Mutating an antibody Fv against a Ferrovibrio copper-binding protein

The target is a copper-binding protein from Ferrovibrio sp., whose residues carry no prefix here: MKKLILATALFLALGGTGLDAFAQMMGKGEGEIRKVDKEASKITIKHGPIEGMDMPGMTMVFQVRDPGLLDKAKVGETVNFTVTKDSGAMVVTSVEPKK

The starting Fv, with heavy (H:) and light (L:) chains each numbered sequentially: VH: EVKLLESGGGLVQPGGSQKLSCAASGFTFSKYPMSWVRQAPGKGLEWIGEINLDGSKTNYTPSLKDKFIISRDNAKNTLYLQMSKVRSEDTALYYCARMEITELDYWGQGTTLTVSS VL: DIVMTQAAFSNPVTLGTSASISCRSSKSLVGYDGNTQLYWYLQKPGQSPQLLIYQLSNRASGVPDRFSSSGSGTDFTLRISRVEAEDVGVYYCAQAYNLTITFGGGTKLEIK

All structures and outcomes below are computed predictions, not measurements.

If H:Pro33Arg with H:Leu53Ile is tested, it should come out far behind the running best, at this point the starting Fv. H:Pro33 in CDR-H1 rests against target Arg34, and H:Leu53 in CDR-H2 against Val75 and Gly76. The mutant has no reliable modelled pose. A long, positive side chain beside Arg34 may fit poorly, but either mutation could contribute.

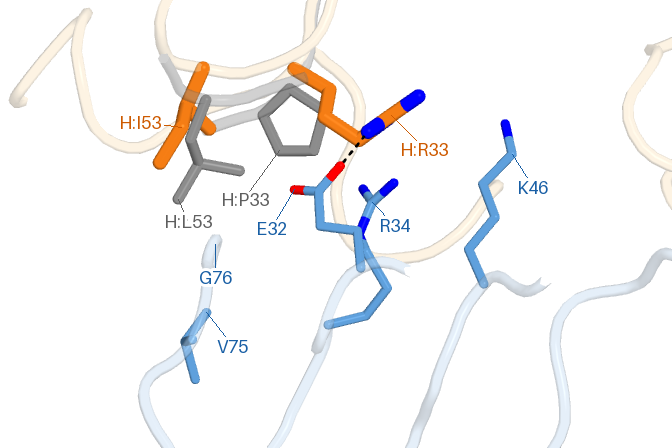
H:Pro33Arg and H:Leu53Ile near Arg34, Val75 and Gly76, with old side chains gray, new ones orange and target residues blue. These views use one predicted model apiece and draw its polar contacts as dashes; a bond that most other predictions lack is treated as absent in the text.

The H:Leu53Ile, L:Leu99Val variant is predicted to bind about as well as the running best. H:Ile53 keeps Gly76 but loses Val75. In CDR-L3, the shorter L:Val99 retains the backbone hydrogen bond to Lys46 and the packing on Lys46 and Gly57, but no longer reaches Met58. L:Tyr32 also loses its hydrogen bond to the Asp54 backbone. Since H:Ile53 is tolerated here, H:Arg33 probably caused the earlier setback.

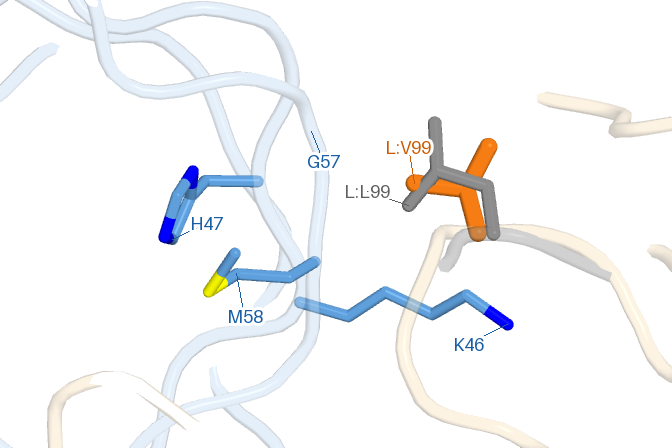
L:Leu99Val with Lys46, Gly57 and Met58.

With H:Ile101Tyr and L:Tyr97Gln, predicted binding falls steeply. H:Ile101 in CDR-H3 lies against Lys35 and hydrogen-bonds to Arg34 through its backbone, while L:Tyr97 in CDR-L3 covers Met58. No dependable pose emerges, so a bulky ring at H:101 and a lost ring at L:97 both remain possible causes.

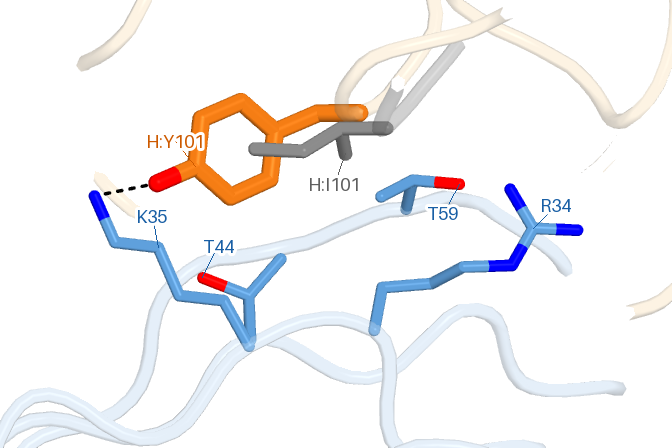
H:Ile101Tyr with Arg34, Lys35 and Thr59.

If H:Ile101Val with H:Thr102Asp is tested, it should come out ahead, and it becomes the running best. H:Val101 preserves the old contacts and adds packing on Arg34. H:Thr102 merely rested on Thr59, whereas H:Asp102 also hydrogen-bonds to it and forms salt bridges with Arg34 and Lys46. A carboxylate suits this basic patch and plausibly outweighs the loss of the L:Leu99 backbone bond to Lys46, though the mutations are not separated.

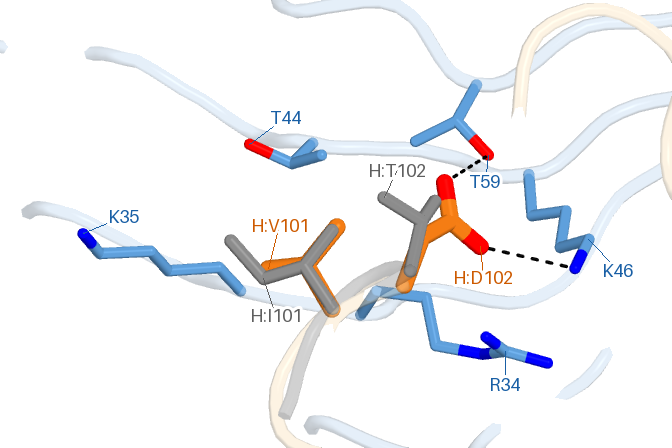
H:Ile101Val and H:Thr102Asp with Arg34, Lys35, Lys46 and Thr59.

The H:Pro33Ile, L:Asp33Tyr variant is predicted to be a much weaker binder than the running best. Besides replacing the proline at Arg34, it removes a CDR-L1 aspartate that lies against Met60 and Val61 and hydrogen-bonds to the Val61 backbone. Tyrosine may be unable to mimic that short polar side chain, but the mutant's placement is too uncertain to tell.

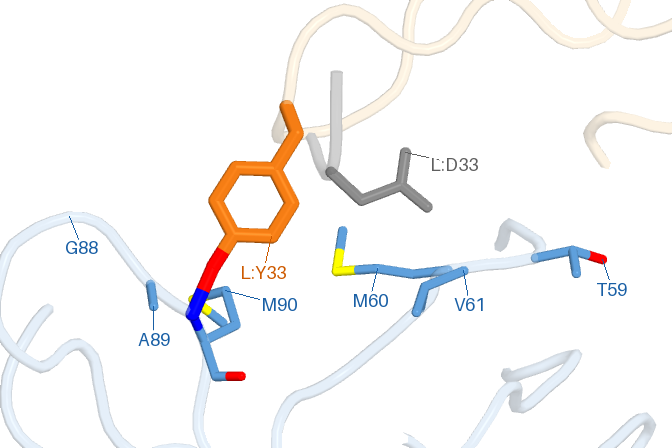
L:Asp33Tyr with Met60 and Val61.

With H:Pro33Glu and L:Leu99Tyr, predicted binding drops sharply. Glutamate might seem a natural partner for Arg34, yet no convincing pose results. It may fit worse than proline, or tyrosine may crowd the place where L:Leu99 meets Lys46, Gly57 and Met58.

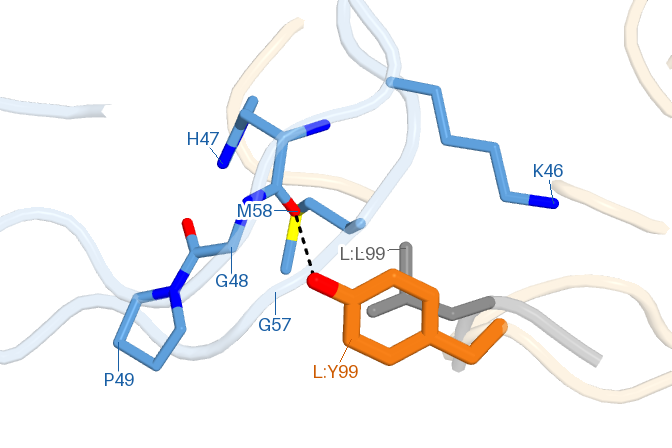
L:Leu99Tyr with Lys46, Gly57 and Met58.

A test of H:Pro33Tyr with H:Asp102Pro should leave it far behind the running best. Both original residues contact Arg34. Proline at H:102 cannot form the salt bridges to Arg34 and Lys46, and tyrosine at H:33 needs considerably more room. Either could explain why the Fv cannot be placed reliably.

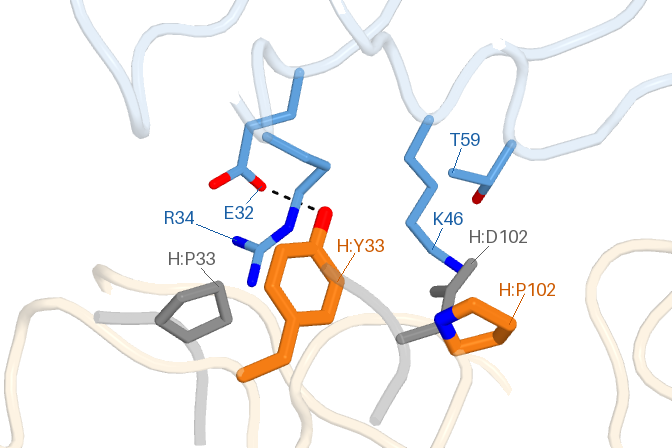
H:Pro33Tyr and H:Asp102Pro with Arg34, Lys46 and Thr59.

The H:Pro33Lys, H:Glu100Lys variant is expected to bind far more weakly than the running best. H:Glu100 in CDR-H3 only grazes Arg34, but both mutations bring positive charge toward that arginine. Repulsion is a reasonable guess, with no trustworthy pose to confirm it.

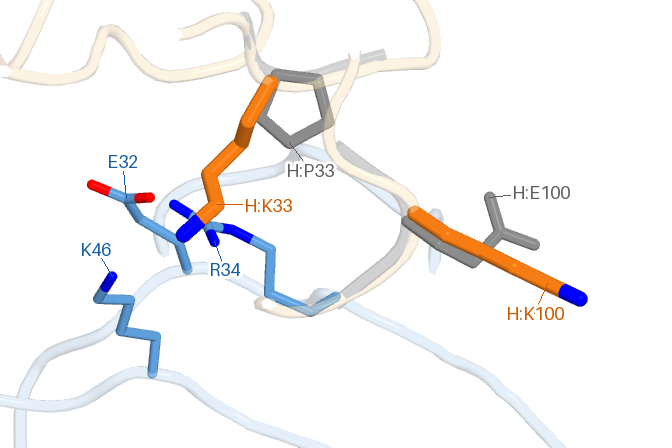
H:Pro33Lys and H:Glu100Lys, laid onto the earlier design's pose, with Glu32, Arg34 and Lys46.

With H:Val101Asp and L:Asp33Leu, predicted binding goes down a long way. The Fv shifts on the target. H:Asp101 pairs with Lys35, as does H:Glu100, and touches Thr59, but its backbone bond to Arg34 is gone. L:Leu33 lies against Met60 and Met90 and cannot supply aspartate's hydrogen bond to Val61. H:Glu50 and H:Asp102 both lose their salt bridges to Arg34, and the new pairing with Lys35 appears to be poor compensation.

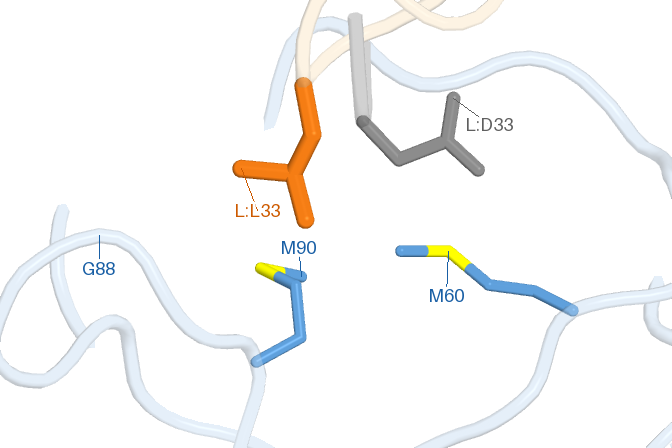
L:Asp33Leu, with the old binder laid onto the new pose, beside Met60 and Met90.

If H:Pro33Leu with H:Val101Ile is tested, it should come out behind the running best. H:Leu33 still meets Arg34, H:Ile101 keeps the valine's contacts with Arg34 and Lys35, and L:Leu99 even regains its backbone bond to Lys46. The contacts do not explain the decline.

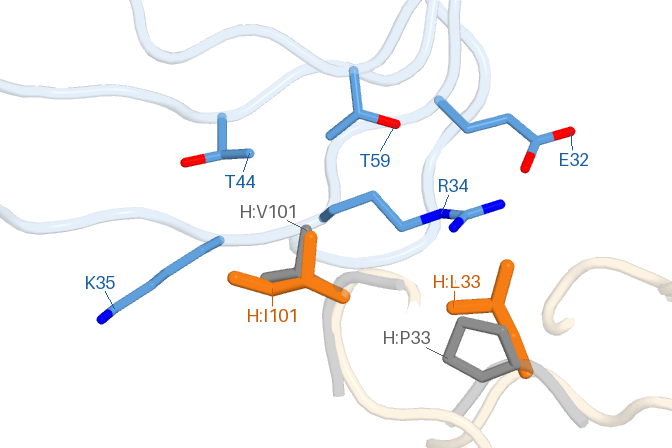
H:Pro33Leu and H:Val101Ile with Arg34 and Lys35.

The L:Gly31Trp, L:Tyr32Asn variant is predicted to be a far weaker binder than the running best. In CDR-L1, L:Gly31 only brushes Met58, but L:Tyr32 spreads over Met55, Pro56, Met58 and Met60 and hydrogen-bonds to the Asp54 backbone. The mutant yields no credible pose. Asparagine would cover little of this hydrophobic surface, and tryptophan in place of glycine might distort the loop.

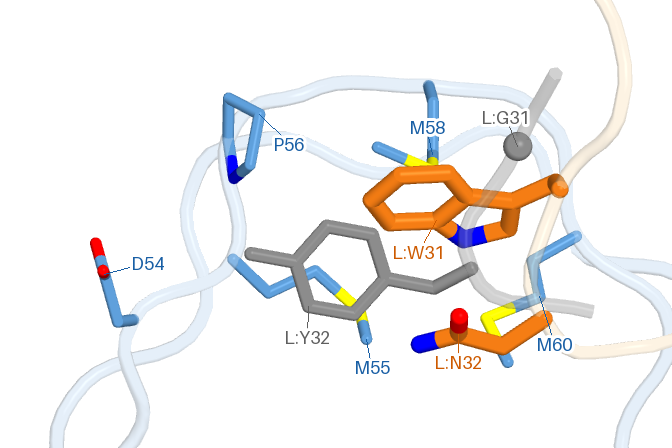
L:Gly31Trp and L:Tyr32Asn with Asp54, Met55, Pro56, Met58 and Met60.

With H:Leu53Val and H:Lys57Arg, predicted binding goes up, and this mutant becomes the running best. H:Val53 touches Gly76, as the leucine did. H:Lys57, also in CDR-H2, had no lasting contact, whereas H:Arg57 forms a salt bridge with Glu30 and lies against Thr78, despite nearing the like-charged Lys98. Arginine's reach and broad guanidinium group may help, although the valine could share the credit.

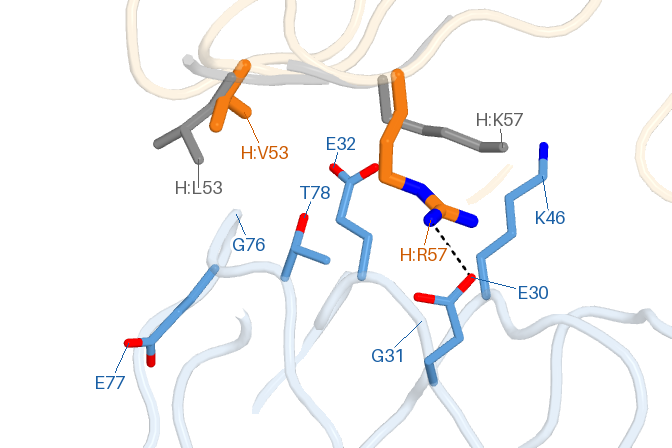
H:Leu53Val and H:Lys57Arg with Glu30, Gly76 and Thr78.

If H:Pro33Asp with H:Asp102Thr is tested, it should trail the running best. H:Asp33 pairs with Lys46 but sits close to the negative Glu32. H:Thr102 keeps only its packing on Thr59, giving up the hydrogen bond and the salt bridges. L:Tyr97 regains Met58, but H:Glu50 loses its bridge to Arg34 and H:Arg57 leaves Thr78. The carboxylate seems better placed at H:102 than at H:33.

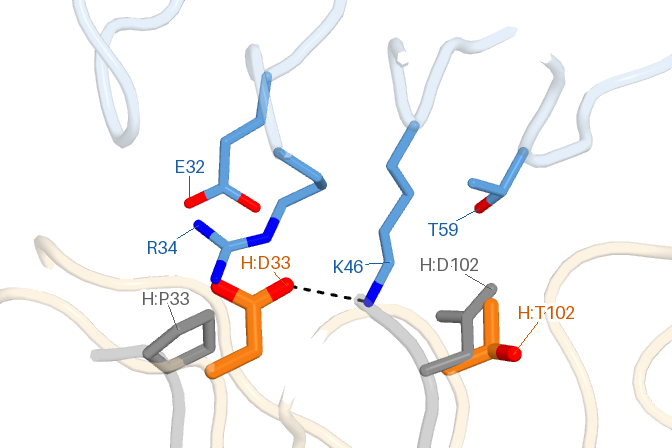
H:Pro33Asp and H:Asp102Thr with Glu32, Arg34, Lys46 and Thr59.

The H:Glu100Gly, H:Val101Ile variant is about the same as the running best in predicted binding. Glycine, like glutamate, scarcely meets Arg34, and isoleucine reproduces the valine's contacts. This tolerance suggests that H:Leu33 caused the earlier decline alongside H:Ile101, and that H:Asp102 supplied most of the gain alongside H:Val101.

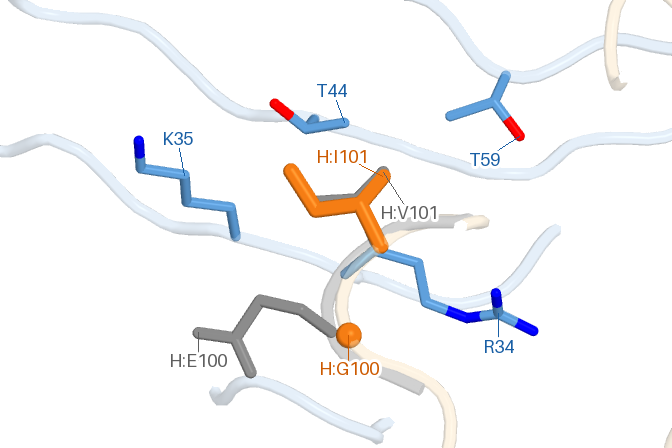
H:Glu100Gly and H:Val101Ile with Arg34 and Lys35.

With H:Asn52Gly and H:Val53Ala, predicted binding rises, and the pair is carried forward in the running best. H:Asn52 only skimmed Glu32 and Thr78, and glycine still skims Glu32. H:Ala53 keeps Gly76 and gains a backbone hydrogen bond to Glu32. H:Asp54 now hydrogen-bonds to Thr78, though it approaches the like-charged Glu32, while H:Glu50 packs against Lys46 and H:Arg57 clears Lys98. Smaller side chains probably let CDR-H2 settle closer to the target.

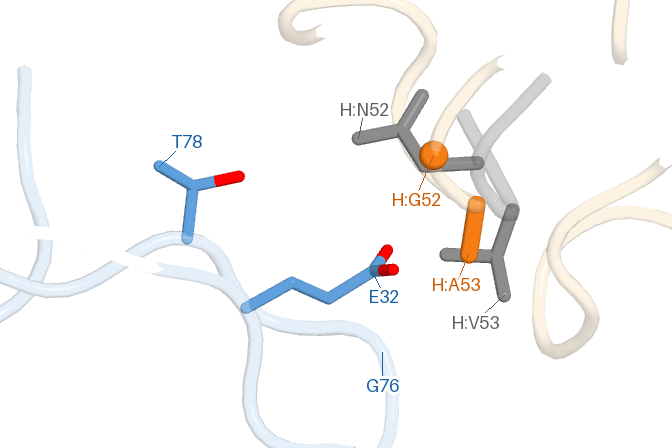
H:Asn52Gly and H:Val53Ala with Glu32, Gly76 and Thr78.

If H:Arg57Asn with H:Glu100Asp is tested, it should come out roughly level with the running best, which is retained. H:Arg57 pairs with Glu30, lies against Gly31 and Thr78, and hydrogen-bonds to the Lys46 backbone. H:Asn57 trades these for a hydrogen bond to Thr78, and H:Asp54 adds one to the Thr78 backbone. H:Asp100 makes no lasting contact. The new bonds may offset the losses, so the Glu30 salt bridge appears dispensable.

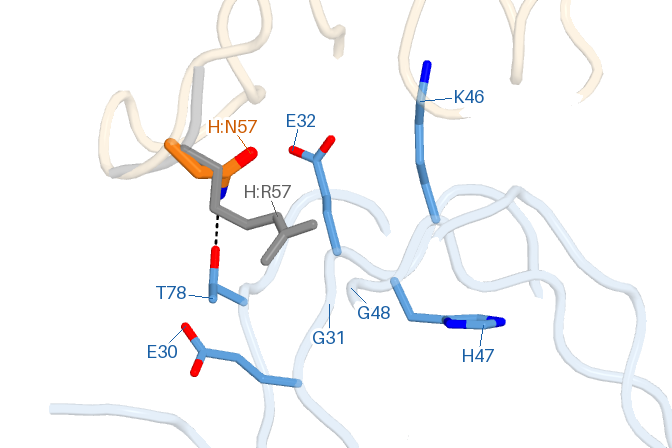
H:Arg57Asn with Glu30, Gly31, Lys46 and Thr78.

The best design overall carries H:Asn52Gly, H:Leu53Ala, H:Lys57Arg, H:Ile101Val and H:Thr102Asp, with the light chain unchanged. Its interface is modelled with confidence, and it is predicted to bind far better than the start.

Its sequence is: VH: EVKLLESGGGLVQPGGSQKLSCAASGFTFSKYPMSWVRQAPGKGLEWIGEIGADGSRTNYTPSLKDKFIISRDNAKNTLYLQMSKVRSEDTALYYCARMEVDELDYWGQGTTLTVSS VL: DIVMTQAAFSNPVTLGTSASISCRSSKSLVGYDGNTQLYWYLQKPGQSPQLLIYQLSNRASGVPDRFSSSGSGTDFTLRISRVEAEDVGVYYCAQAYNLTITFGGGTKLEIK

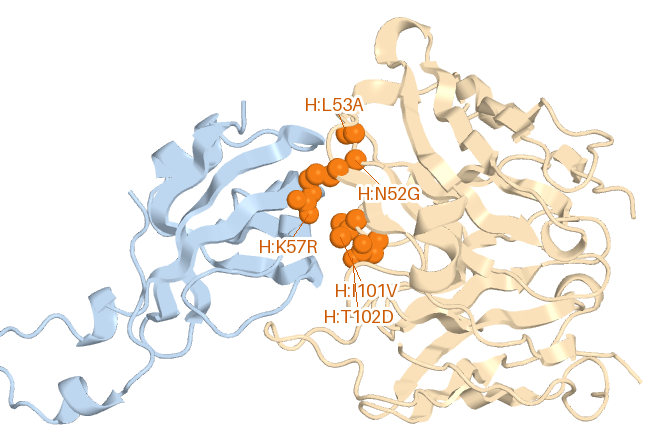
The whole final complex, with the target pale blue, the binder pale orange and side chains that differ from the start as orange spheres.

The predictions favor a binder that meets target Arg34 and Lys46 with carboxylates at H:50 and H:102, and keeps valine or isoleucine at H:101 with its backbone bonded to Arg34. They favor proline at H:33, since every mutant replacing it fares worse, although none changes it alone. In CDR-H2, small residues at H:52 and H:53 suit the surface at Glu32 and Gly76, with H:Asp54 and H:Ser56 hydrogen-bonding to Thr78 and either arginine or asparagine at H:57. On the light chain, they favor L:Tyr32 over the methionine patch, L:Asp33 at the Val61 backbone, and leucine or valine at L:99 against Lys46 and Gly57.

On the evidence of paired mutations, the things to avoid are positive charge near Arg34, bulky rings at H:101, L:31, L:33 or L:99, removal of the L:Tyr32 or L:Tyr97 rings, and new salt bridges that come at the expense of those to Arg34.